The target is an AraC family transcriptional regulator from Parablautia.

Target sequence: MSSHCCRLGILKIPPPLDLTCKIIAYIGNNFREEITLPLLAKKFGVGKYTLSRIFSNVLGISLPSYLNSLRIEYAIYLLQRTDMDIINVAIESGYHNQQTFNRIFKNVKGCTPREYRQAHKKAVPKQPTAGIKLARQESCGDYNPLGYI

Starting minibinder: MKDDKIILIVQAKVLLDLIERNMESKKTTYLIILLLLLFFRLKSGDEDDDDDDEFEKKLDKLEKKFDKFIKSRKQ

Computed backbone of the complex, before any changes:
Amino acid sequence: MSSHCCRLGILKIPPPLDLTCKIIAYIGNNFREEITLPLLAKKFGVGKYTLSRIFSNVLGISLPSYLNSLRIEYAIYLLQRTDMDIINVAIESGYHNQQTFNRIFKNVKGCTPREYRQAHKKAVPKQPTAGIKLARQESCGDYNPLGYI
Amino acid sequence: MKDDKIILIVQAKVLLDLIERNMESKKTTYLIILLLLLFFRLKSGDEDDDDDDEFEKKLDKLEKKFDKFIKSRKQ
């Protein structure tokens, strides 16, 4: 008795996916706050088992990992599009301290937020370009000896 | 104000990463539907011509997979 209308799945959203969409929208609007399974269970009127199944079977990722992925991707936007200090990037991304932000960012992206910004910084005119080239040489790896000239 | 659009784009990127990790799995179909739902919210926001071209192409491919999944599930 759970179906509303029998239609092709394209136009009708299965109930678990409809709930998942609402949960994802809530997380997107509130990612700077603490979000836990008990909070979501109360908010959406569902049991924690149902939520656990959504994250494991529908999303394939835990709530903490999804939240951190969202926060880190938002932090990347700030790192690339603004000159905001790293501590303020952490706060705007929903982290309460820079130490936690740096650790999680490194776990997700493989480098620190400062390193990520330097590798993906917007163009800065009129400053020594040689400094940028020296940084590339220090990273060591794939280089072109003929392009060195 | 742009924050809401940026958050939707960021969420879409997270879902696309999940889809790429789970290609050819049952979860891929669920993630495609979630991405389509997010895409409808993005389209209702603003007119964006060039920003959405790569995203729209990925959605078209995912929609085709979803159609095949629905047909195979209806036995």
């Amino acid at each position: 008795m759970s179906s509303h209308c029998c239609r092709l799945g394209i136009l009708k959203i299965p109930p678990p996916l409809d709930l998942t969409c609402k949960i994802i929208a809530y997380i997107g609007n509130n990612f700077r706050e603490e979000i836990t399974l008990p909070l979501l269970a109360k908010k959406f009127g569902v049991g924690k088992y149902t939520l656990s199944r959504i994250f494991s079977n529908v999303l394939g990722i835990s709530l903490p990992s999804y939240l951190n992925s969202l926060r880190i991707e938002y932090a990347i936007y700030l790192l690339q599009r603004t000159d905001m200090d790293i501590i303020n990037v952490a706060i705007e991304s929903g982290y309460h301290n820079q130490q936690t932000f740096n650790r999680i960012f490194k776990n997700v992206k493989g480098c620190t937020p400062r390193e990520y910004r330097q590798a993906h910084k917007k163009a800065v005119p009129k400053q020594p370009t040689a400094g940028i080239k020296l940084a590339r040489q220090e990273s060591c790896g794939d280089y072109n000896p003929l392009g060195y000239i | 104000m742009k924050d809401d659009k940026i958050i939707l784009i960021v969420q879409a990127k997270v879902l696309l990463d999940l889809i790429e990790r789970n290609m050819e799995s049952k979860k891929t179909t669920y993630l495609i539907i979630l991405l389509l739902l997010l895409f409808f919210r993005l389209k209702s926001g603003d007119e964006d011509d060039d920003d959405d071209d790569e995203f729209e192409k990925k959605l078209d491919k995912l929609e085709k997979k979803f159609d095949k999944f629905i047909k195979s599930r209806k036995q």

All structures and binding effects described here come from computer prediction, not from laboratory measurement.

## Candidate 1

Problem: Binder Leu15 grazes target Ile24, Leu59 and Tyr66, while binder Leu31 rests on target Leu59. What does L15A/L31Q do?

Solution: Computed binding stays level, so the starting design remains the parent sequence. In a different pose, Ala15 loses contact and Gln31 meets target Val58. Neither leucine seems essential here.

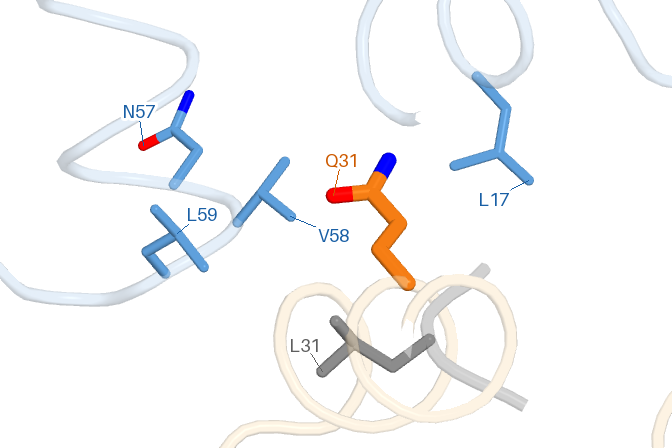
L31Q near target Val58 and Leu59, with the old side chain gray, the new one orange and target residues blue. Throughout, dashed lines are the polar contacts of just the one model drawn; the description keeps to bonds found in a majority of the models.

## Candidate 2

Problem: Binder Ile7 lies against target Gly28 and Phe31, and binder Lys58 has no lasting contact. How does I7Q/K58E fare?

Solution: Computed binding goes up sharply, and this becomes the parent sequence. Gln7 keeps target Phe31, and Glu58 brushes target Tyr77. The pose shifts: binder Val10 reaches Phe31, binder Gln11 moves its backbone hydrogen bond from target Ile24 to Gly28, and binder Asp17 draws away from the like-charged target Glu73. This reseating may explain the gain, but neither replacement can be credited alone.

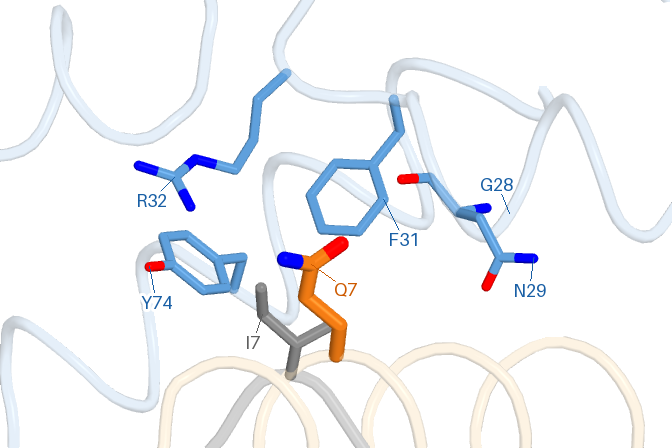
I7Q beside target Gly28, Phe31 and Arg32.

## Candidate 3

Problem: Binder Leu34 sits on target Cys21 and Ile24, and binder Glu58 skims target Tyr77. What follows from L34A/E58A?

Solution: The predicted effect is negative. Neither alanine holds a contact, and the binder adopts another pose. Losing leucine's hydrophobic bulk plausibly loosens the second helix.

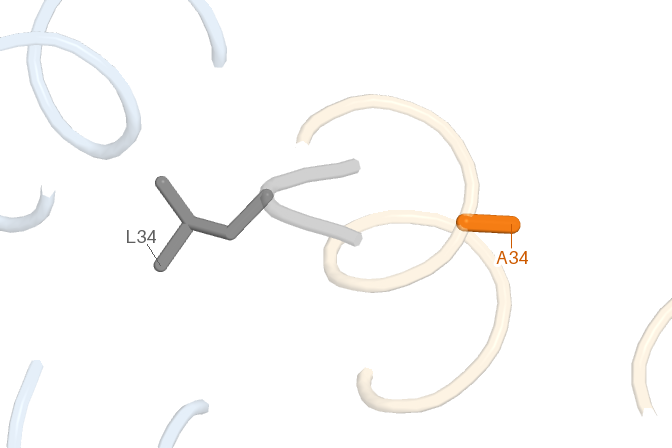
L34A, with the old binder superimposed on the new pose.

## Candidate 4

Problem: Binder Val14 nestles among target Tyr66, Ser69, Leu70 and Glu73, while binder Lys71 has no steady partner. What about V14M/K71Q?

Solution: This candidate is predicted to bind worse. Met14 loses Glu73, Gln71 stays free, and binder Val10 slips off target Phe31 and Tyr74. The longer methionine may displace the first helix.

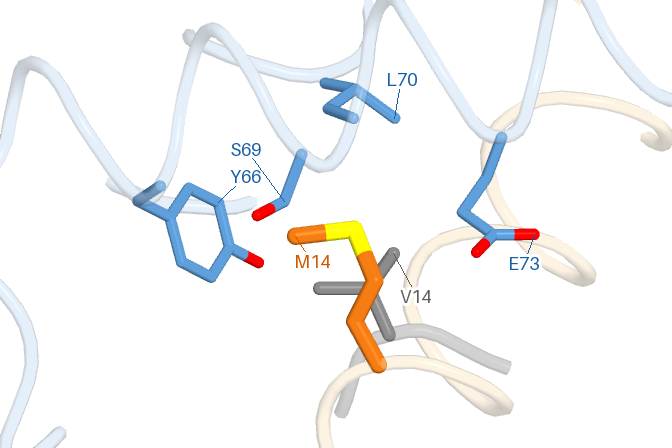
V14M among target Tyr66, Ser69, Leu70 and Glu73.

## Candidate 5

Problem: Binder Asp17 has no stable contact, and binder Leu31 now leans on target Val58. How does D17N/L31N compare?

Solution: Computed binding goes down. The pose changes, with Asn31 touching target Leu17 and Val58 and Asn17 still unengaged. The contacts offer no clear explanation.

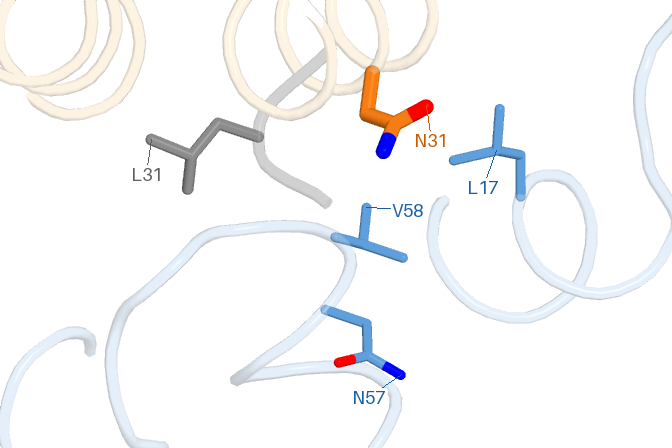
L31N near target Leu17 and Val58, with the old binder overlaid on the new pose.

## Candidate 6

Problem: Binder Ile6 contacts target Tyr74 and Tyr77, and binder Gln7 contacts target Phe31. What happens with I6Y/Q7H?

Solution: The predicted effect is negative. Tyr6 keeps Tyr77 and hydrogen-bonds to target Arg81 but gives up Tyr74, which His7 now touches along with Phe31. Isoleucine's shape may suit the two tyrosines better.

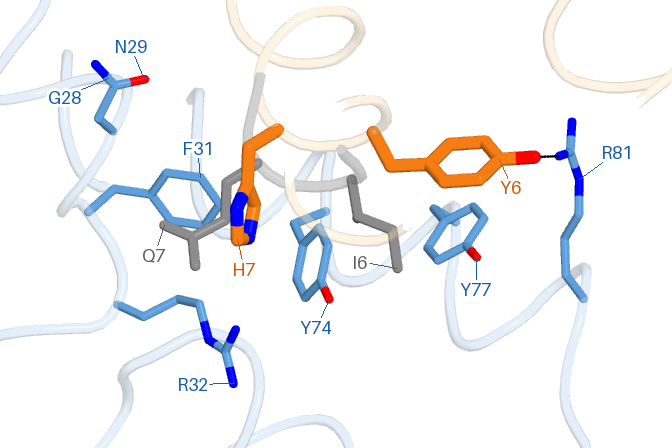
I6Y/Q7H against target Phe31, Tyr74, Tyr77 and Arg81.

## Candidate 7

Problem: Binder Leu31 touches target Val58, while binder Lys71 has no regular partner. What is the effect of L31V/K71D?

Solution: Computed binding hardly moves, and the parent sequence stays. Val31 only just reaches Val58, Asp71 remains free, and binder Met1 picks up target Tyr77. Close packing at position 31 appears dispensable.

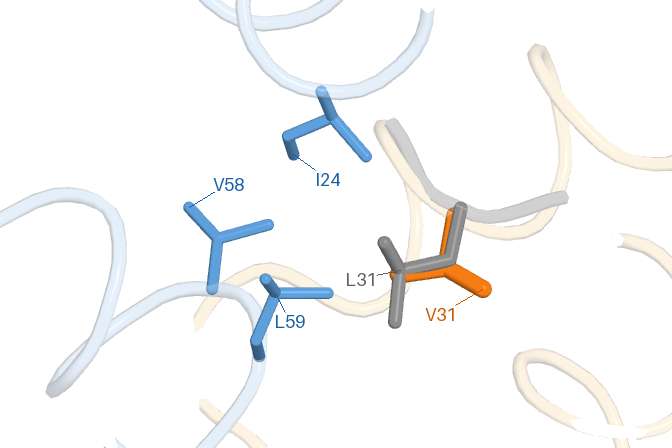
L31V near target Val58 and Leu59.

## Candidate 8

Problem: Binder Lys27 meets target Asn57, and binder Tyr30 covers target Asp18, Thr20, Cys21 and Val58. Where does K27M/Y30Q lead?

Solution: The predicted effect is neutral, so neither replacement is kept. Met27 adds Val58, while Gln30 hydrogen-bonds to Asp18 and retains Thr20 and Cys21. This partly polar patch apparently needs no aromatic ring.

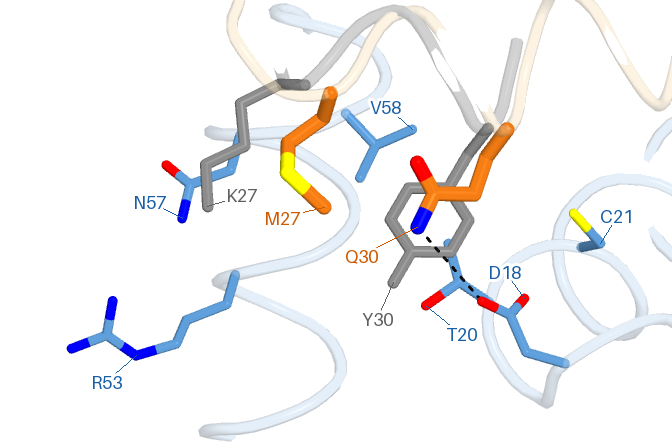
K27M/Y30Q by target Asp18, Thr20, Cys21, Asn57 and Val58.

## Candidate 9

Problem: Binder Asp3 brushes target Arg32 and Tyr74, and binder Glu58 brushes target Tyr77. How does D3I/E58P turn out?

Solution: Computed binding goes down. Ile3 settles on Tyr74, but Pro58 has no contact and binder Gln11 loses its hydrogen bond to target Asn29. Proline, lacking a backbone NH, may disrupt the third helix.

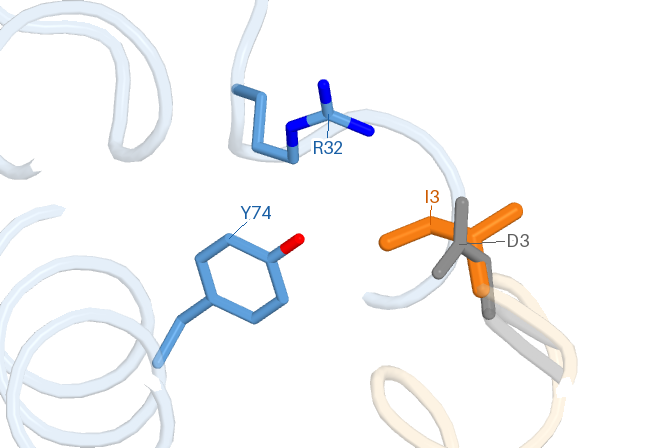
D3I beside target Arg32 and Tyr74.

## Candidate 10

Problem: Binder Ile9 rests on target Tyr77, while binder Gln11 hydrogen-bonds to target Asn29 and the Gly28 backbone. What does I9Y/Q11E bring?

Solution: It is predicted to bind worse. Tyr9 loses contact, and Glu11 trades both bonds for packing against target Leu70. Unlike glutamine, a charged glutamate side chain cannot donate hydrogen bonds, which probably contributes.

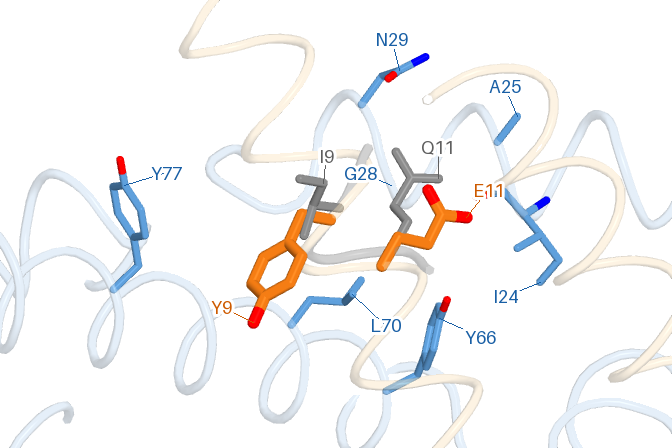
I9Y/Q11E with target Gly28, Asn29, Leu70 and Tyr77.

## Candidate 11

Problem: Binder Met1 grazes target Arg81, and binder Val10 sits among target Phe31, Leu70, Glu73 and Tyr74. What comes of M1K/V10Y?

Solution: The predicted effect is strongly negative. Lys1 has no steady contact, Tyr10 keeps only Glu73 and Tyr74, and binder Ile6 leaves both target tyrosines, Tyr74 and Tyr77. The ring is probably too large for valine's niche.

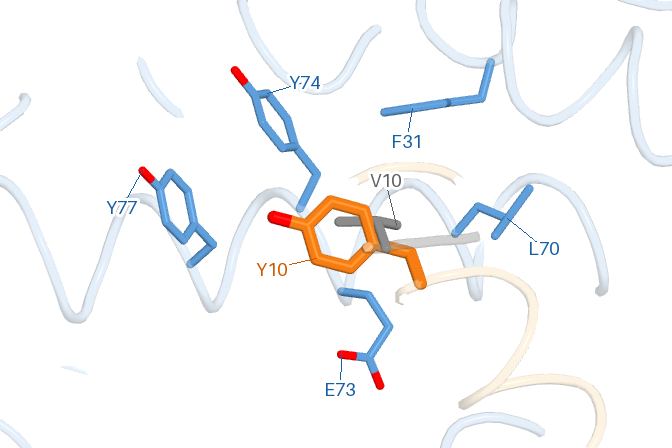
V10Y among target Phe31, Leu70, Glu73 and Tyr74.

## Candidate 12

Problem: Binder Asp3 lightly touches target Arg32 and Tyr74, and binder Leu18 lies on target Ile61 and Tyr66. How does D3I/L18I perform?

Solution: Computed binding is essentially unchanged, and the parent sequence stands. Ile3 is unengaged, Ile18 exchanges Ile61 for target Leu59, and binder Gln7 hydrogen-bonds to Arg32. Trading one hydrophobic contact for another may bring little.

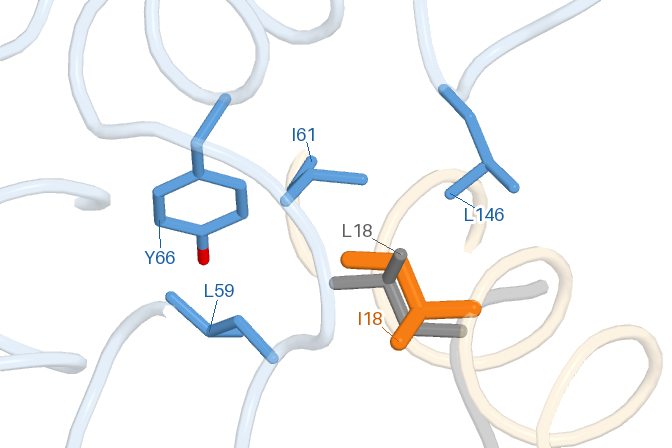
L18I near target Leu59, Ile61 and Tyr66.

## Candidate 13

Problem: Binder Leu18 contacts target Ile61 and Tyr66, while binder Lys65 holds no contact. What does L18I/K65R do?

Solution: This candidate is predicted to bind better and becomes the parent sequence. Ile18 spans target Leu59, Ile61 and Tyr66, and binder Leu31 regains Leu59. Fuller hydrophobic coverage may help, but L18I brought no predicted gain alongside D3I, so Arg65 could matter despite lacking a target contact.

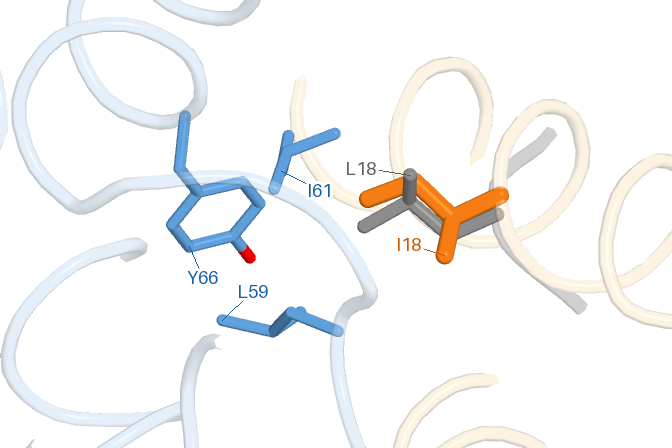
L18I against target Leu59, Ile61 and Tyr66.

## Candidate 14

Problem: Binder Ile6 meets target Tyr74 and Tyr77, and binder Ile18 covers target Leu59, Ile61 and Tyr66. What results from I6L/I18E?

Solution: Computed binding goes down, although binder Asp3 gains a salt bridge to target Arg32. Leu6 retains both tyrosines, Glu18 keeps only Ile61, and binder Asn22 loses its hydrogen bond to the Leu59 backbone. A charge likely suits this oily patch poorly.

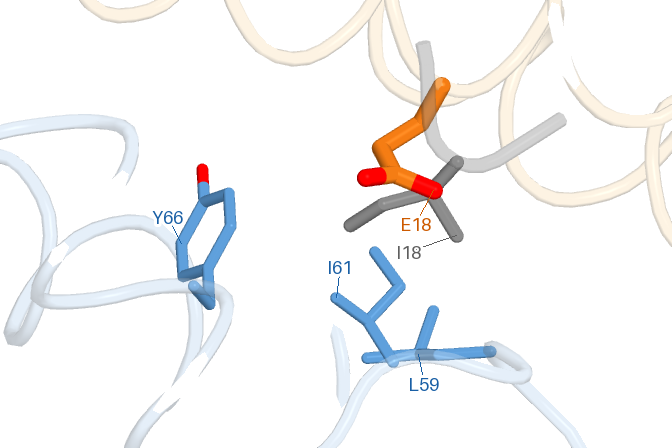
I18E beside target Leu59, Ile61 and Tyr66.

## Candidate 15

Problem: Binder Gln11 bonds to target Gly28 and Asn29, and binder Leu37 skims target Leu17. How does Q11N/L37V fare?

Solution: The predicted effect is negative. Asn11 bonds instead to target Tyr66 and the Ile24 backbone, Val37 meets target Cys21, and binder Val10 loses target Phe31. The shorter amide may draw the helix back toward its starting position.

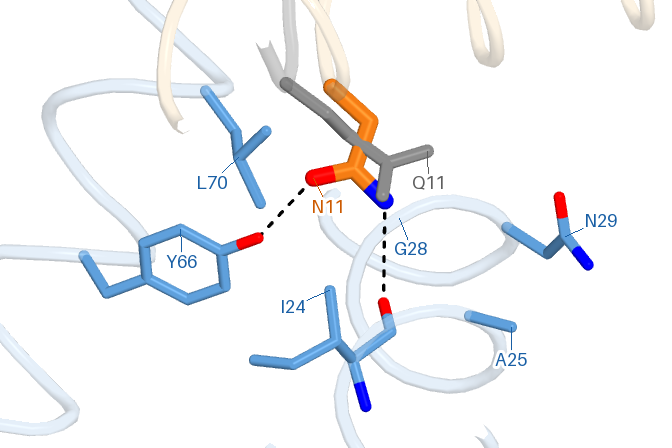
Q11N near target Ile24, Gly28, Asn29 and Tyr66.

## Candidate 16

Problem: Binder Val10 contacts target Phe31, Leu70, Glu73 and Tyr74, while binder Tyr30 contacts target Asp18, Thr20, Cys21 and Val58. What about V10W/Y30I?

Solution: Computed binding goes down steeply. Trp10 swaps Leu70 for target Tyr77, Ile30 keeps only Val58, and binder Gln11 loses its bonds to target Gly28 and Asn29. As with tyrosine, crowding at position 10 is a likely cause.

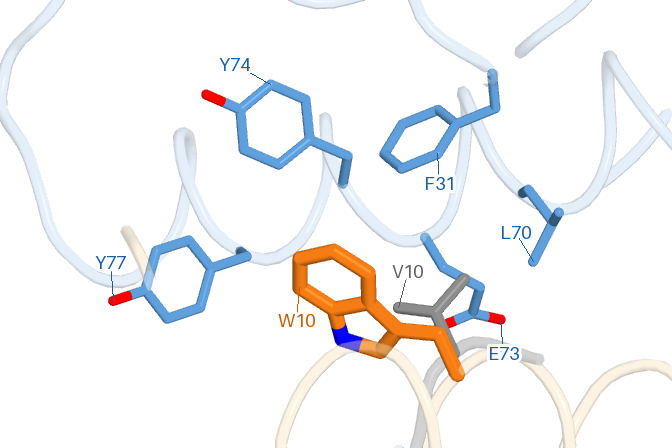
V10W among target Phe31, Leu70, Tyr74 and Tyr77.

## Candidate 17

Problem: Binder Ile18 lies across target Leu59, Ile61 and Tyr66, and binder Phe55 rests on target Tyr77. What follows from I18T/F55W?

Solution: It is predicted to bind about equally, leaving the parent sequence in place. Thr18 retains just Leu59, Trp55 stays on Tyr77, and binder Glu58 forms a salt bridge with target Arg81. Gains and losses may cancel.

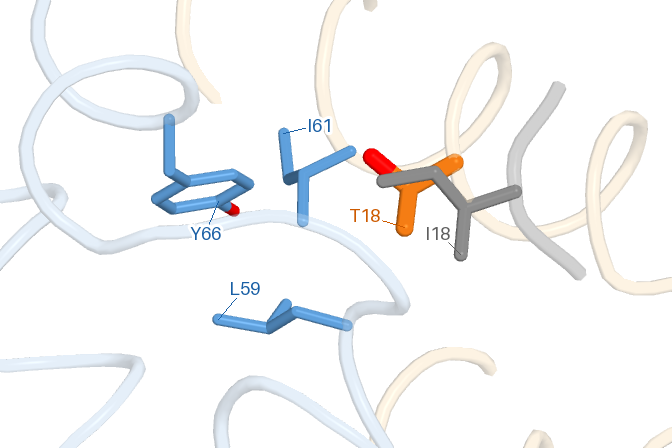
I18T by target Leu59, Ile61 and Tyr66.

## Candidate 18

Problem: Binder Leu34 sits on target Cys21 and Ile24, and binder Arg41 grazes target Asn29. How does L34I/R41Y compare?

Solution: It is predicted to bind worse. Ile34 keeps both partners and Tyr41 has none, while binder Asn22 loses its bond to target Leu59 and binder Tyr30 leaves Cys21. Isoleucine's branching close to the backbone may subtly alter the fit.

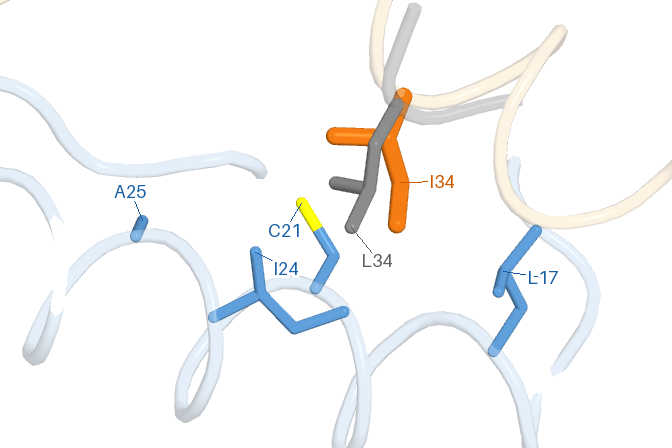
L34I against target Cys21 and Ile24.

## Candidate 19

Problem: Binder Asp3 skims target Tyr74, and binder Tyr30 covers target Asp18, Thr20, Cys21 and Val58. What happens with D3V/Y30S?

Solution: Computed binding goes up, and both replacements are kept. Val3 grazes target Arg32 and Tyr74, and Ser30 only brushes the tyrosine's former partners. Binder Ile33 gains target Pro15 and Cys21, though binder Leu31 loses target Leu59. Removing the ring may let the second helix settle, but the two replacements cannot be separated.

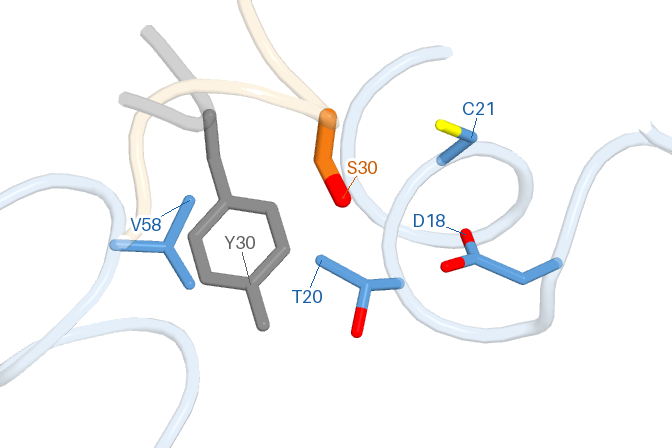
Y30S near target Asp18, Thr20, Cys21 and Val58.

## What the predictions favor

The best design is candidate 19, carrying D3V/I7Q/L18I/Y30S/K58E/K65R. It is predicted to bind far better than the starting design, with a confidently modelled interface.

Final sequence: MKVDKIQLIVQAKVLLDIIERNMESKKTTSLIILLLLLFFRLKSGDEDDDDDDEFEKELDKLEKRFDKFIKSRKQ

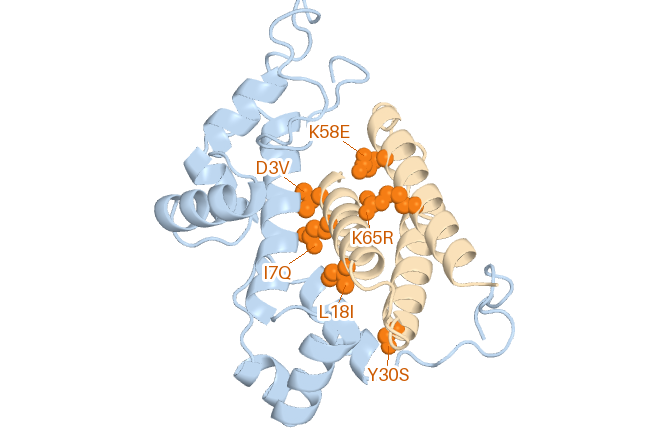
The final complex, with the target pale blue, the binder pale orange and side chains that differ from the start as orange spheres.

Because replacements came in pairs, single-position preferences are inferences. On the binder's first helix, the predictions favor compact hydrophobic side chains: Ile6 and Ile9 by target Tyr77, Val10 among target Phe31, Leu70 and Tyr74, Val14 against target Tyr66 and Leu70, and Ile18 across target Leu59, Ile61 and Tyr66. Binder Gln7 and Gln11 supply long, neutral amides for hydrogen bonds to target Arg32, Asn29 and the Gly28 backbone. Binder Lys13 pairs with target Glu73, and binder Asn22 bonds to the target Leu59 backbone.

On the second helix, the predictions favor Leu34 against target Cys21 and Ile24, with Ile33 alongside, and accept a small polar residue at binder position 30. Above all, they argue against large aromatic rings at binder position 10. They also disfavor the candidates that lengthen Val14, shorten or charge Gln11, put glutamate at 18, replace Ile6 or Leu34, or place proline in the third helix.